Biochemist: The target is the transcription antitermination protein NusB: MSNKQKTVARLSAIQALYQLENQNQTPEQTYQEFLSYHFPDKSHQDLSAPDTDLFKSIFFGILERKENINELIKNNLPPQWHFDRLEMILKIILQAACYELISSVDLDAKIILNEYVNISSSYFSQKETVFVNGVLNTIARAHRPECFS

The starting minibinder is: MTVEELIERLIEAVRDPDASFDEKMRLAKRLGRRAREEGIASSLAAVRELFEEVKKRGKEEAREYILFIAVENPDDIKLLRDAFEEVMQ

Backbone model:
């Protein structure tokens, strides 16, 4: 899969989780809506099409492990940052990054970090981007120390 | 519908106090898919009109629209964010 196909999958998962928080839908309803609308036809051979397997993994993986992921984030926030005060998109970026760090053992932790820092910098200012980089580095070094030595 | 026609529909929905989150985000998704096909750069004047309405609701809501419009073409995220920042000046 190209980097663009993976980036779209990650953004689609963030969007789907945001939608789930703001709509009266079940996770399955939200997932099926995204399959129908964003990933329409399996016969289409567009190389820029989203990585559907990555999308599914992130979307359901966060929901299945939500309490563990939220605790991991809470325990690694700097003193002036509070989990319940994070803007929803920023919170979901952290959740998706943490999920991939824990679950995607075949992928270099630095690649995951760079992807989500880049996503953060696309939406937020330098303050939030530095914050995301710091939190994710702390979590990654604790969970994936082999990628840092 | 064209990119500009979808932008006009989204502006109408943003102005409508009865328009639901679902309706507005569905229009934003349709806009994003059409923008992948047609491009969005030629419609930035209309995008700025959208963001003139959105800024009344704050930066968080602007990021919502950017998230839902740009998901299928991530290169548009910065373009849309820059358009919103211009409107905020």

All structures and binding outcomes here are predictions from modelled complexes, not measurements.

Is D22→K/E64→Q/I66→L in the binder likely to hurt the interaction?

Structural biologist: No, it is predicted to help greatly. Binder residue 22 trades a hydrogen bond to target Q23 for a salt bridge with target E33, which binder R26 also pairs with as K29 lets go. Binder Q64 and L66 retain their predecessors' contacts with target Y18 and Y123, respectively. Better charge matching may contribute, though no mutation is isolated. This design becomes the parent sequence.

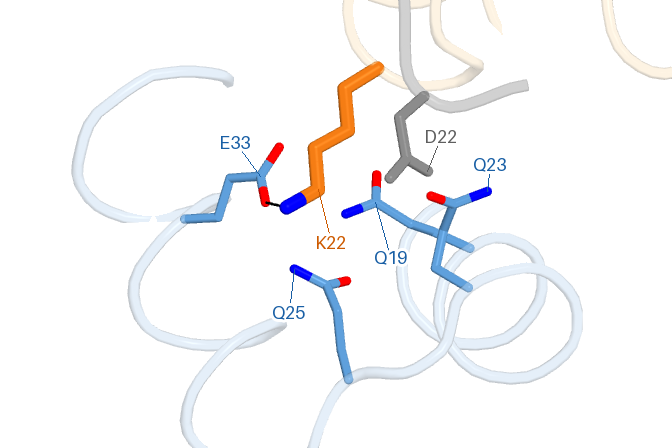
D22→K, old side chain gray and new orange, with target Q19, Q23 and E33 in blue. Throughout, dashed lines are the polar contacts of just the one model drawn; the text goes by what most predictions agree on, which may be fewer bonds.

Biochemist: Could K22→H/E60→P/F68→L give a tighter hold?

Structural biologist: No, a much looser one is predicted, with no reliable placement. Histidine, mostly neutral, would probably lose the salt bridge to target E33. Proline may distort helix 4, and leucine offers less surface to target Q15 and Y18.

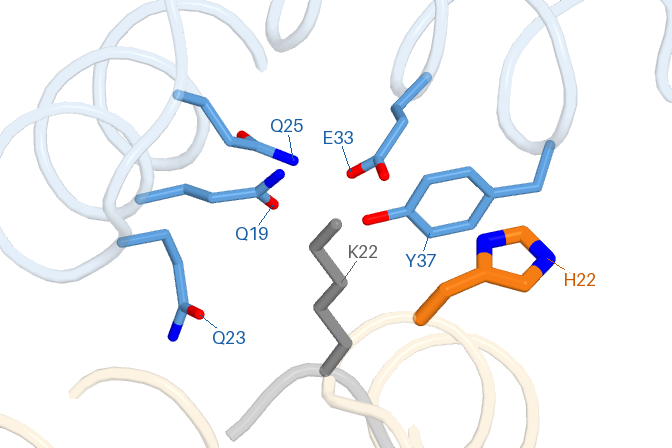
K22→H with target Q23, E33 and Y37.

Biochemist: Is Q64→L/L67→E bad news for binding?

Structural biologist: Yes, very bad news in the prediction, and the binding geometry becomes uncertain. Binder L67 nestles among target I14, Y18, I89 and Y123, where burying a charge is probably costly. Leucine at 64 also cannot keep glutamine's hydrogen bond.

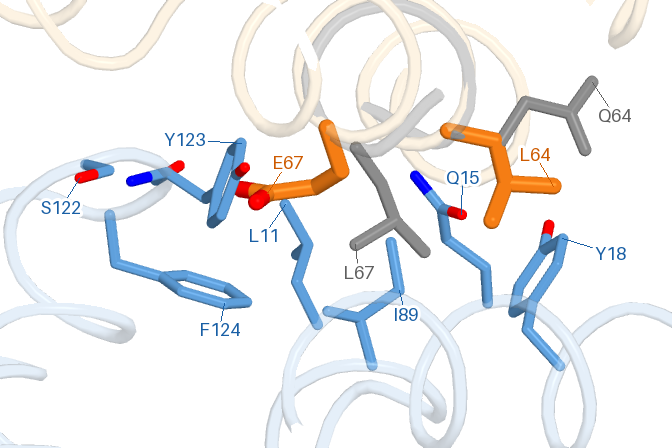
Q64→L/L67→E overlaid on the parent's pose, with target Y18, I89 and Y123.

Biochemist: Describe the binding consequence of F21→L/K29→L/L67→M.

Structural biologist: Decline, predicted to be steep. In the parent sequence, F21 rests against target Y18, Q19 and Q23, and K29 hydrogen-bonds to target Q15. The ring and amine both disappear, and methionine may fit L67's pocket less well, but no dependable complex shows which matters.

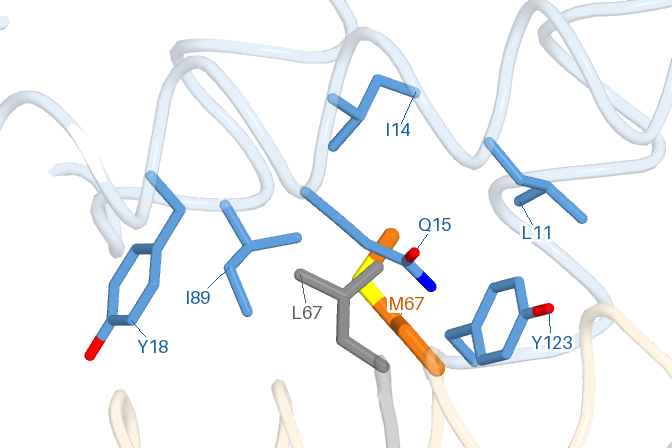
L67→M with target I14, Y18, I89 and Y123.

Biochemist: If R26→Y/R63→A/I77→V were built, would it beat the parent sequence?

Structural biologist: Probably not; it is expected to fall far short, and its position is unresolved. It removes binder R26's salt bridge to target E33 and R63's to target E87, and shortens a side chain touching target S122.

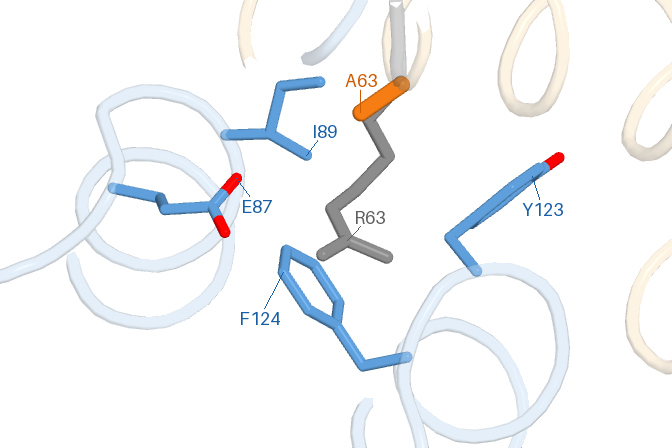
R63→A overlaid on the parent's pose, with target E87, Y123 and F124.

Biochemist: Is K22→Q/L67→N/F68→T likely to hurt the interaction?

Structural biologist: Yes, severe harm is predicted, without a convincing docked arrangement. Small polar residues on helix 4 probably cover target Y18 and its neighbours poorly, and glutamine offers no charge to target E33.

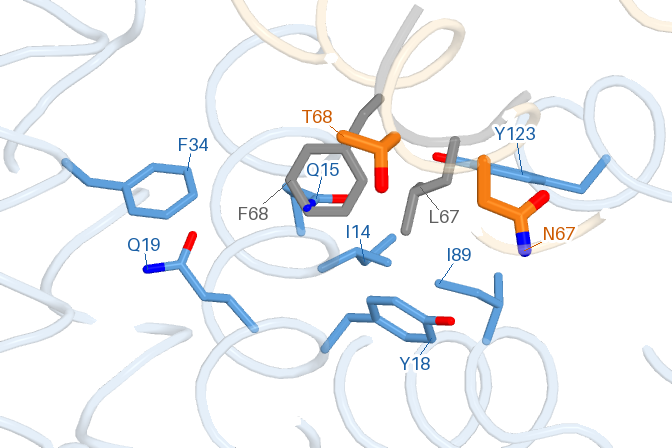
L67→N/F68→T with target Q15, Y18 and Y123.

Biochemist: Could F21→M/R26→T/K29→Q tighten the hold?

Structural biologist: No, the computed hold is far looser. Helix 2 gives up its ring beside target Y18 and positive side chains near target E33 and H38. Those losses may explain it, although the new contacts are uncertain.

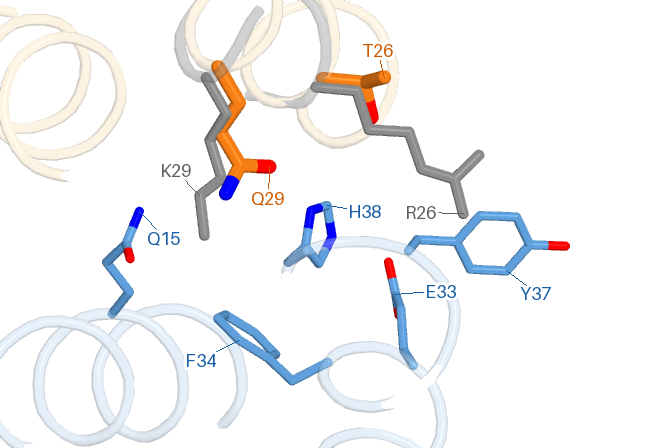
R26→T/K29→Q with target Q15, E33, Y37 and H38.

Biochemist: Is F68→L/R81→I bad news?

Structural biologist: Yes, predicted binding drops sharply, leaving no trustworthy arrangement. Binder R81 only grazes target S121, S122 and F124, whereas F68 lies against target Q15 and Y18. That casts suspicion on losing the ring, without clearing R81→I.

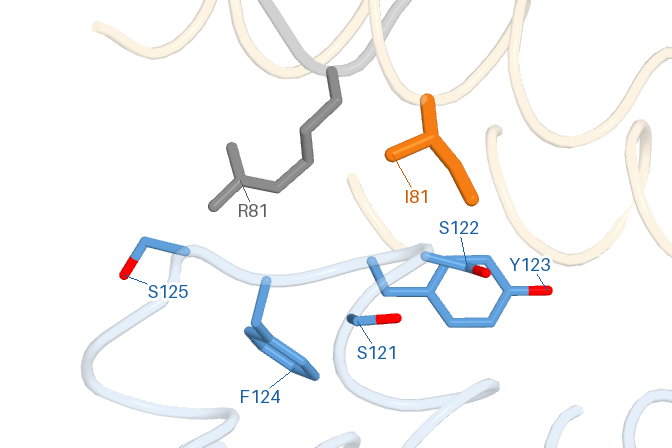
R81→I with target S121, S122 and F124.

Biochemist: What does R36→L/Q64→L do to binding?

Structural biologist: Decline, according to the prediction. Binder residue 36 goes from no stable contact to brushing target S48. Binder L64 touches target Y18 and I89 but lacks the hydrogen bond to Y18, and binder L67 and F68 lose contact with that tyrosine. A polar residue at 64 may help organize this patch.

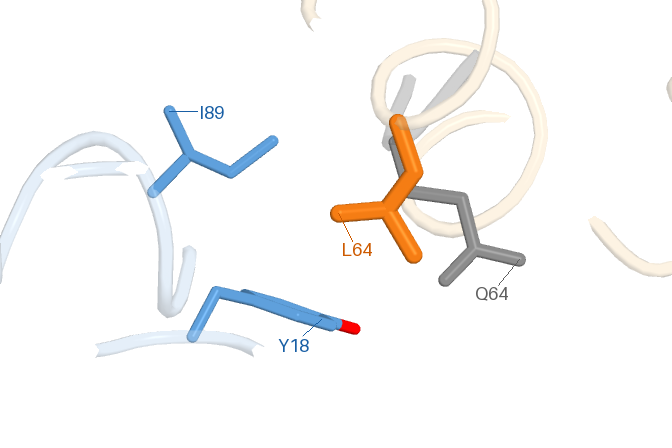
Q64→L with target Y18 and I89.

Biochemist: Would R63→K/R81→L, once built, outdo the parent sequence?

Structural biologist: Probably not; it is predicted to trail badly, with no settled placement. Binder R63 both pairs with target E87 and hydrogen-bonds to target Y123's backbone. Lysine keeps the charge but may not manage both, though position 81 changes too.

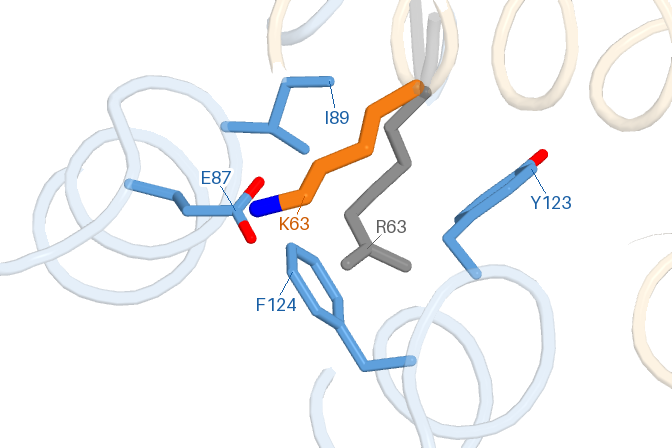
R63→K overlaid on the parent's pose, with target E87 and Y123.

Biochemist: Is R26→E/E60→P/R63→K likely to hurt?

Structural biologist: Yes, a large loss is predicted, and the binder cannot be placed reliably. Binder E26 could repel target E33. Removing binder E60 might ease repulsion from target E87, but any such relief fails to rescue this combination.

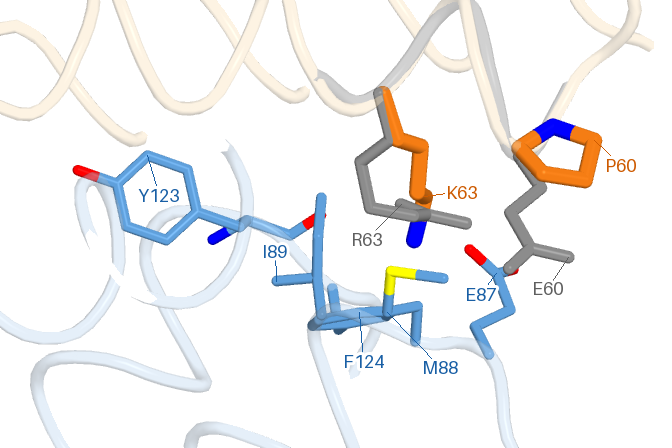
E60→P/R63→K overlaid on the parent's pose, with target E87, M88 and Y123.

Biochemist: Could R33→I/R36→K give a tighter hold?

Structural biologist: No, a far looser one is expected, with unclear geometry. Binder R33 hydrogen-bonds to the backbone of target H38, which isoleucine's side chain cannot do. Binder R36 has no lasting contact, making position 33 the likelier cause.

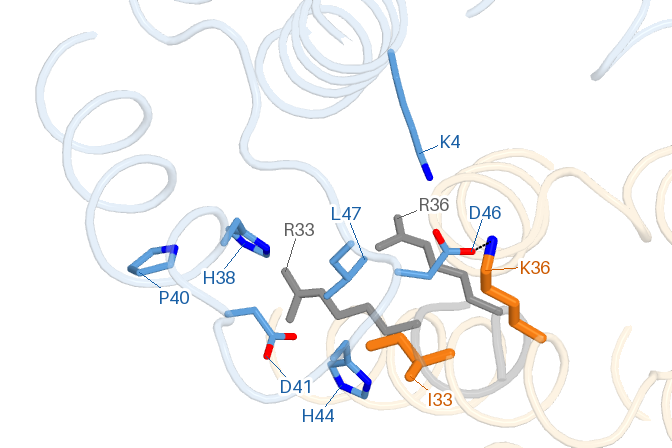
R33→I/R36→K with target H38, D41 and D46.

Biochemist: Is R33→Y/R63→K bad news?

Structural biologist: Yes, predicted binding is much worse, and no credible complex emerges. Both binder arginines donate hydrogen bonds to the target's backbone, at H38 and Y123, and their replacements may lack the necessary geometry.

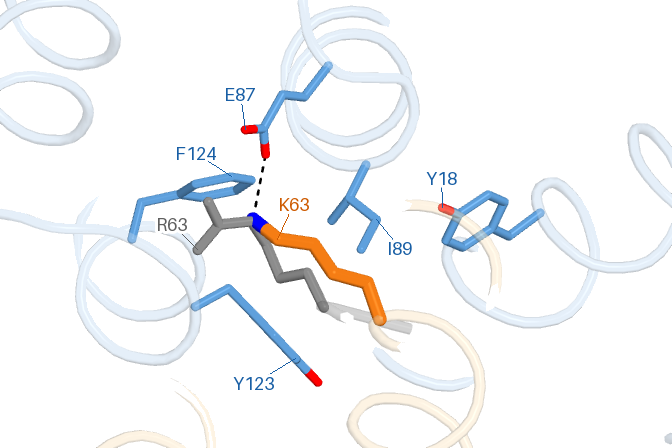
R63→K with target E87, I89 and Y123.

Biochemist: Give a verdict on the effect of P74→E/A83→V.

Structural biologist: Improvement, as predicted. Neither helix 5 position touches the target consistently, before or after, so the contacts don't explain it. Both mutations are carried into the parent sequence.

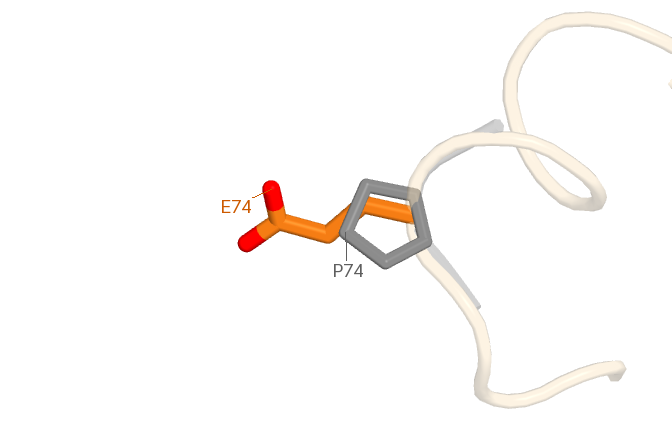
P74→E, with no target residue near enough to draw.

Biochemist: If built, would L66→S/R81→H beat this parent sequence?

Structural biologist: Probably not; it is computed to fall far short. Binder S66 still touches target Y123. Residue 81 moves its hydrogen bonding from the backbone of target S121 to that of S122 and F124, and packs more widely. Binder R63 gains contact with target Y123, while K22 loses packing against target E33. These shifts don't obviously explain the drop; losing leucine's bulk might.

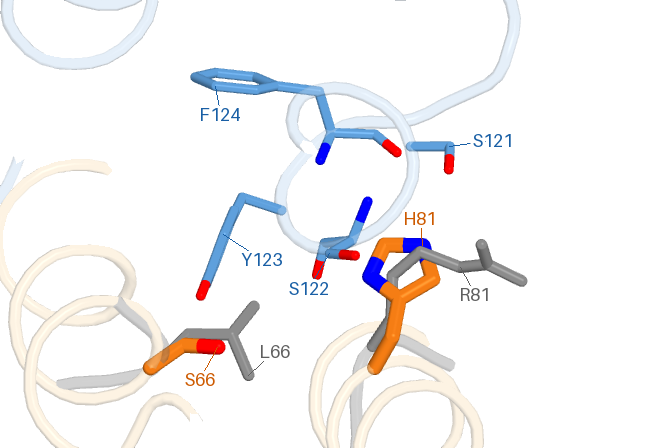
L66→S/R81→H with target S121, S122, Y123 and F124.

Biochemist: Is A35→V/K78→P likely to hurt the interaction?

Structural biologist: Yes, heavily, in a prediction that leaves the docking uncertain. Neither original residue has a steady target contact, so the damage may be indirect, perhaps from proline disrupting helix 5.

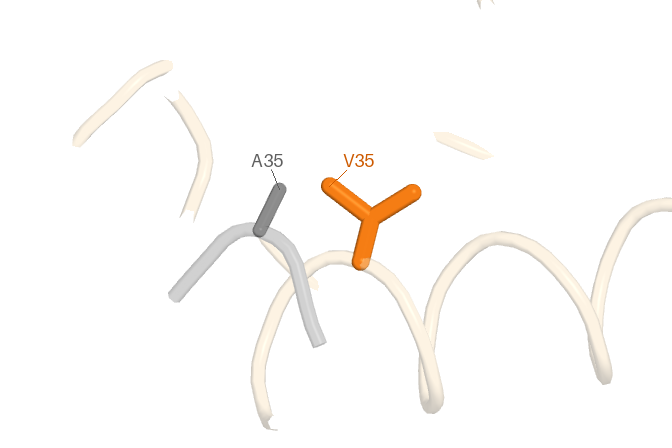
A35→V, with no target residue near enough to draw.

Biochemist: Could A46→L/L67→F tighten the hold?

Structural biologist: No, the modelled hold is much looser. Binder residue 46 stays off the interface. Binder F67 reaches target L11 but loses target Y18 and the backbone hydrogen bond with target Q15. Despite new packing nearby, binder R63 leaves target I89, and binder E72 loses its salt bridge to target K4. The ring may be too bulky here, though A46→L could contribute.

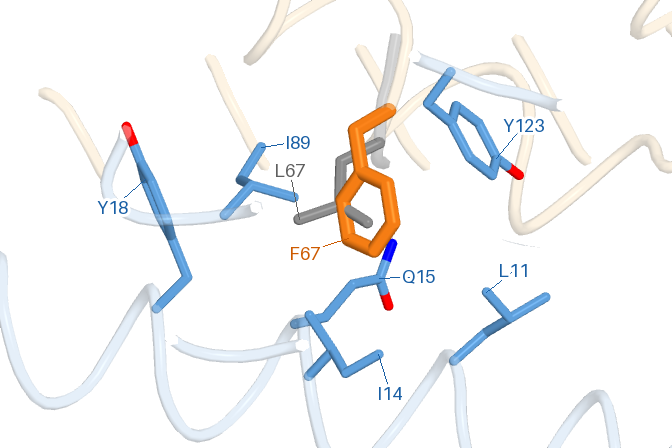
L67→F with target L11, Q15, Y18 and I89.

Biochemist: Which design comes out best?

Structural biologist: The one carrying D22→K/E64→Q/I66→L/P74→E/A83→V. It has a confidently modelled interface and is predicted to bind far better than the start: MTVEELIERLIEAVRDPDASFKEKMRLAKRLGRRAREEGIASSLAAVRELFEEVKKRGKEEARQYLLFIAVENEDDIKLLRDVFEEVMQ

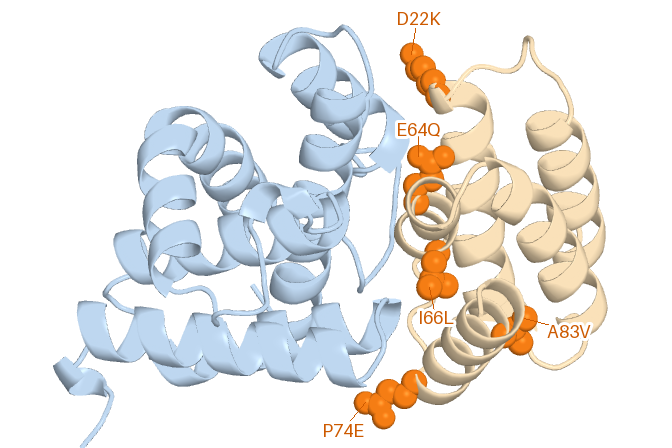
The final complex, target pale blue and binder pale orange, with mutated side chains as orange spheres.

Biochemist: What does this target want from a binder?

Structural biologist: The predictions favor a hydrophobic centre on helix 4: leucine at 67 among target I14, Y18, I89 and Y123, flanked by L66 and aromatic F68. Beside it, they favor a hydrogen-bonding residue at 64 for target Y18, and arginine at 63 for target E87 and the Y123 backbone.

On helix 2, they favor aromatic F21 against target Y18, positive K22 opposite target E33, and long basic side chains at 26, 29 and 33 along target Y37 and H38. At the edges, binder E72 pairs with target K4, and binder R81 reaches the backbone of target S121.

Designs fare worse when they put polar or bulkier residues at 67, shrink 68, replace R63 even with lysine, or introduce helical prolines. Because every design changes several residues together, these individual preferences remain inferences.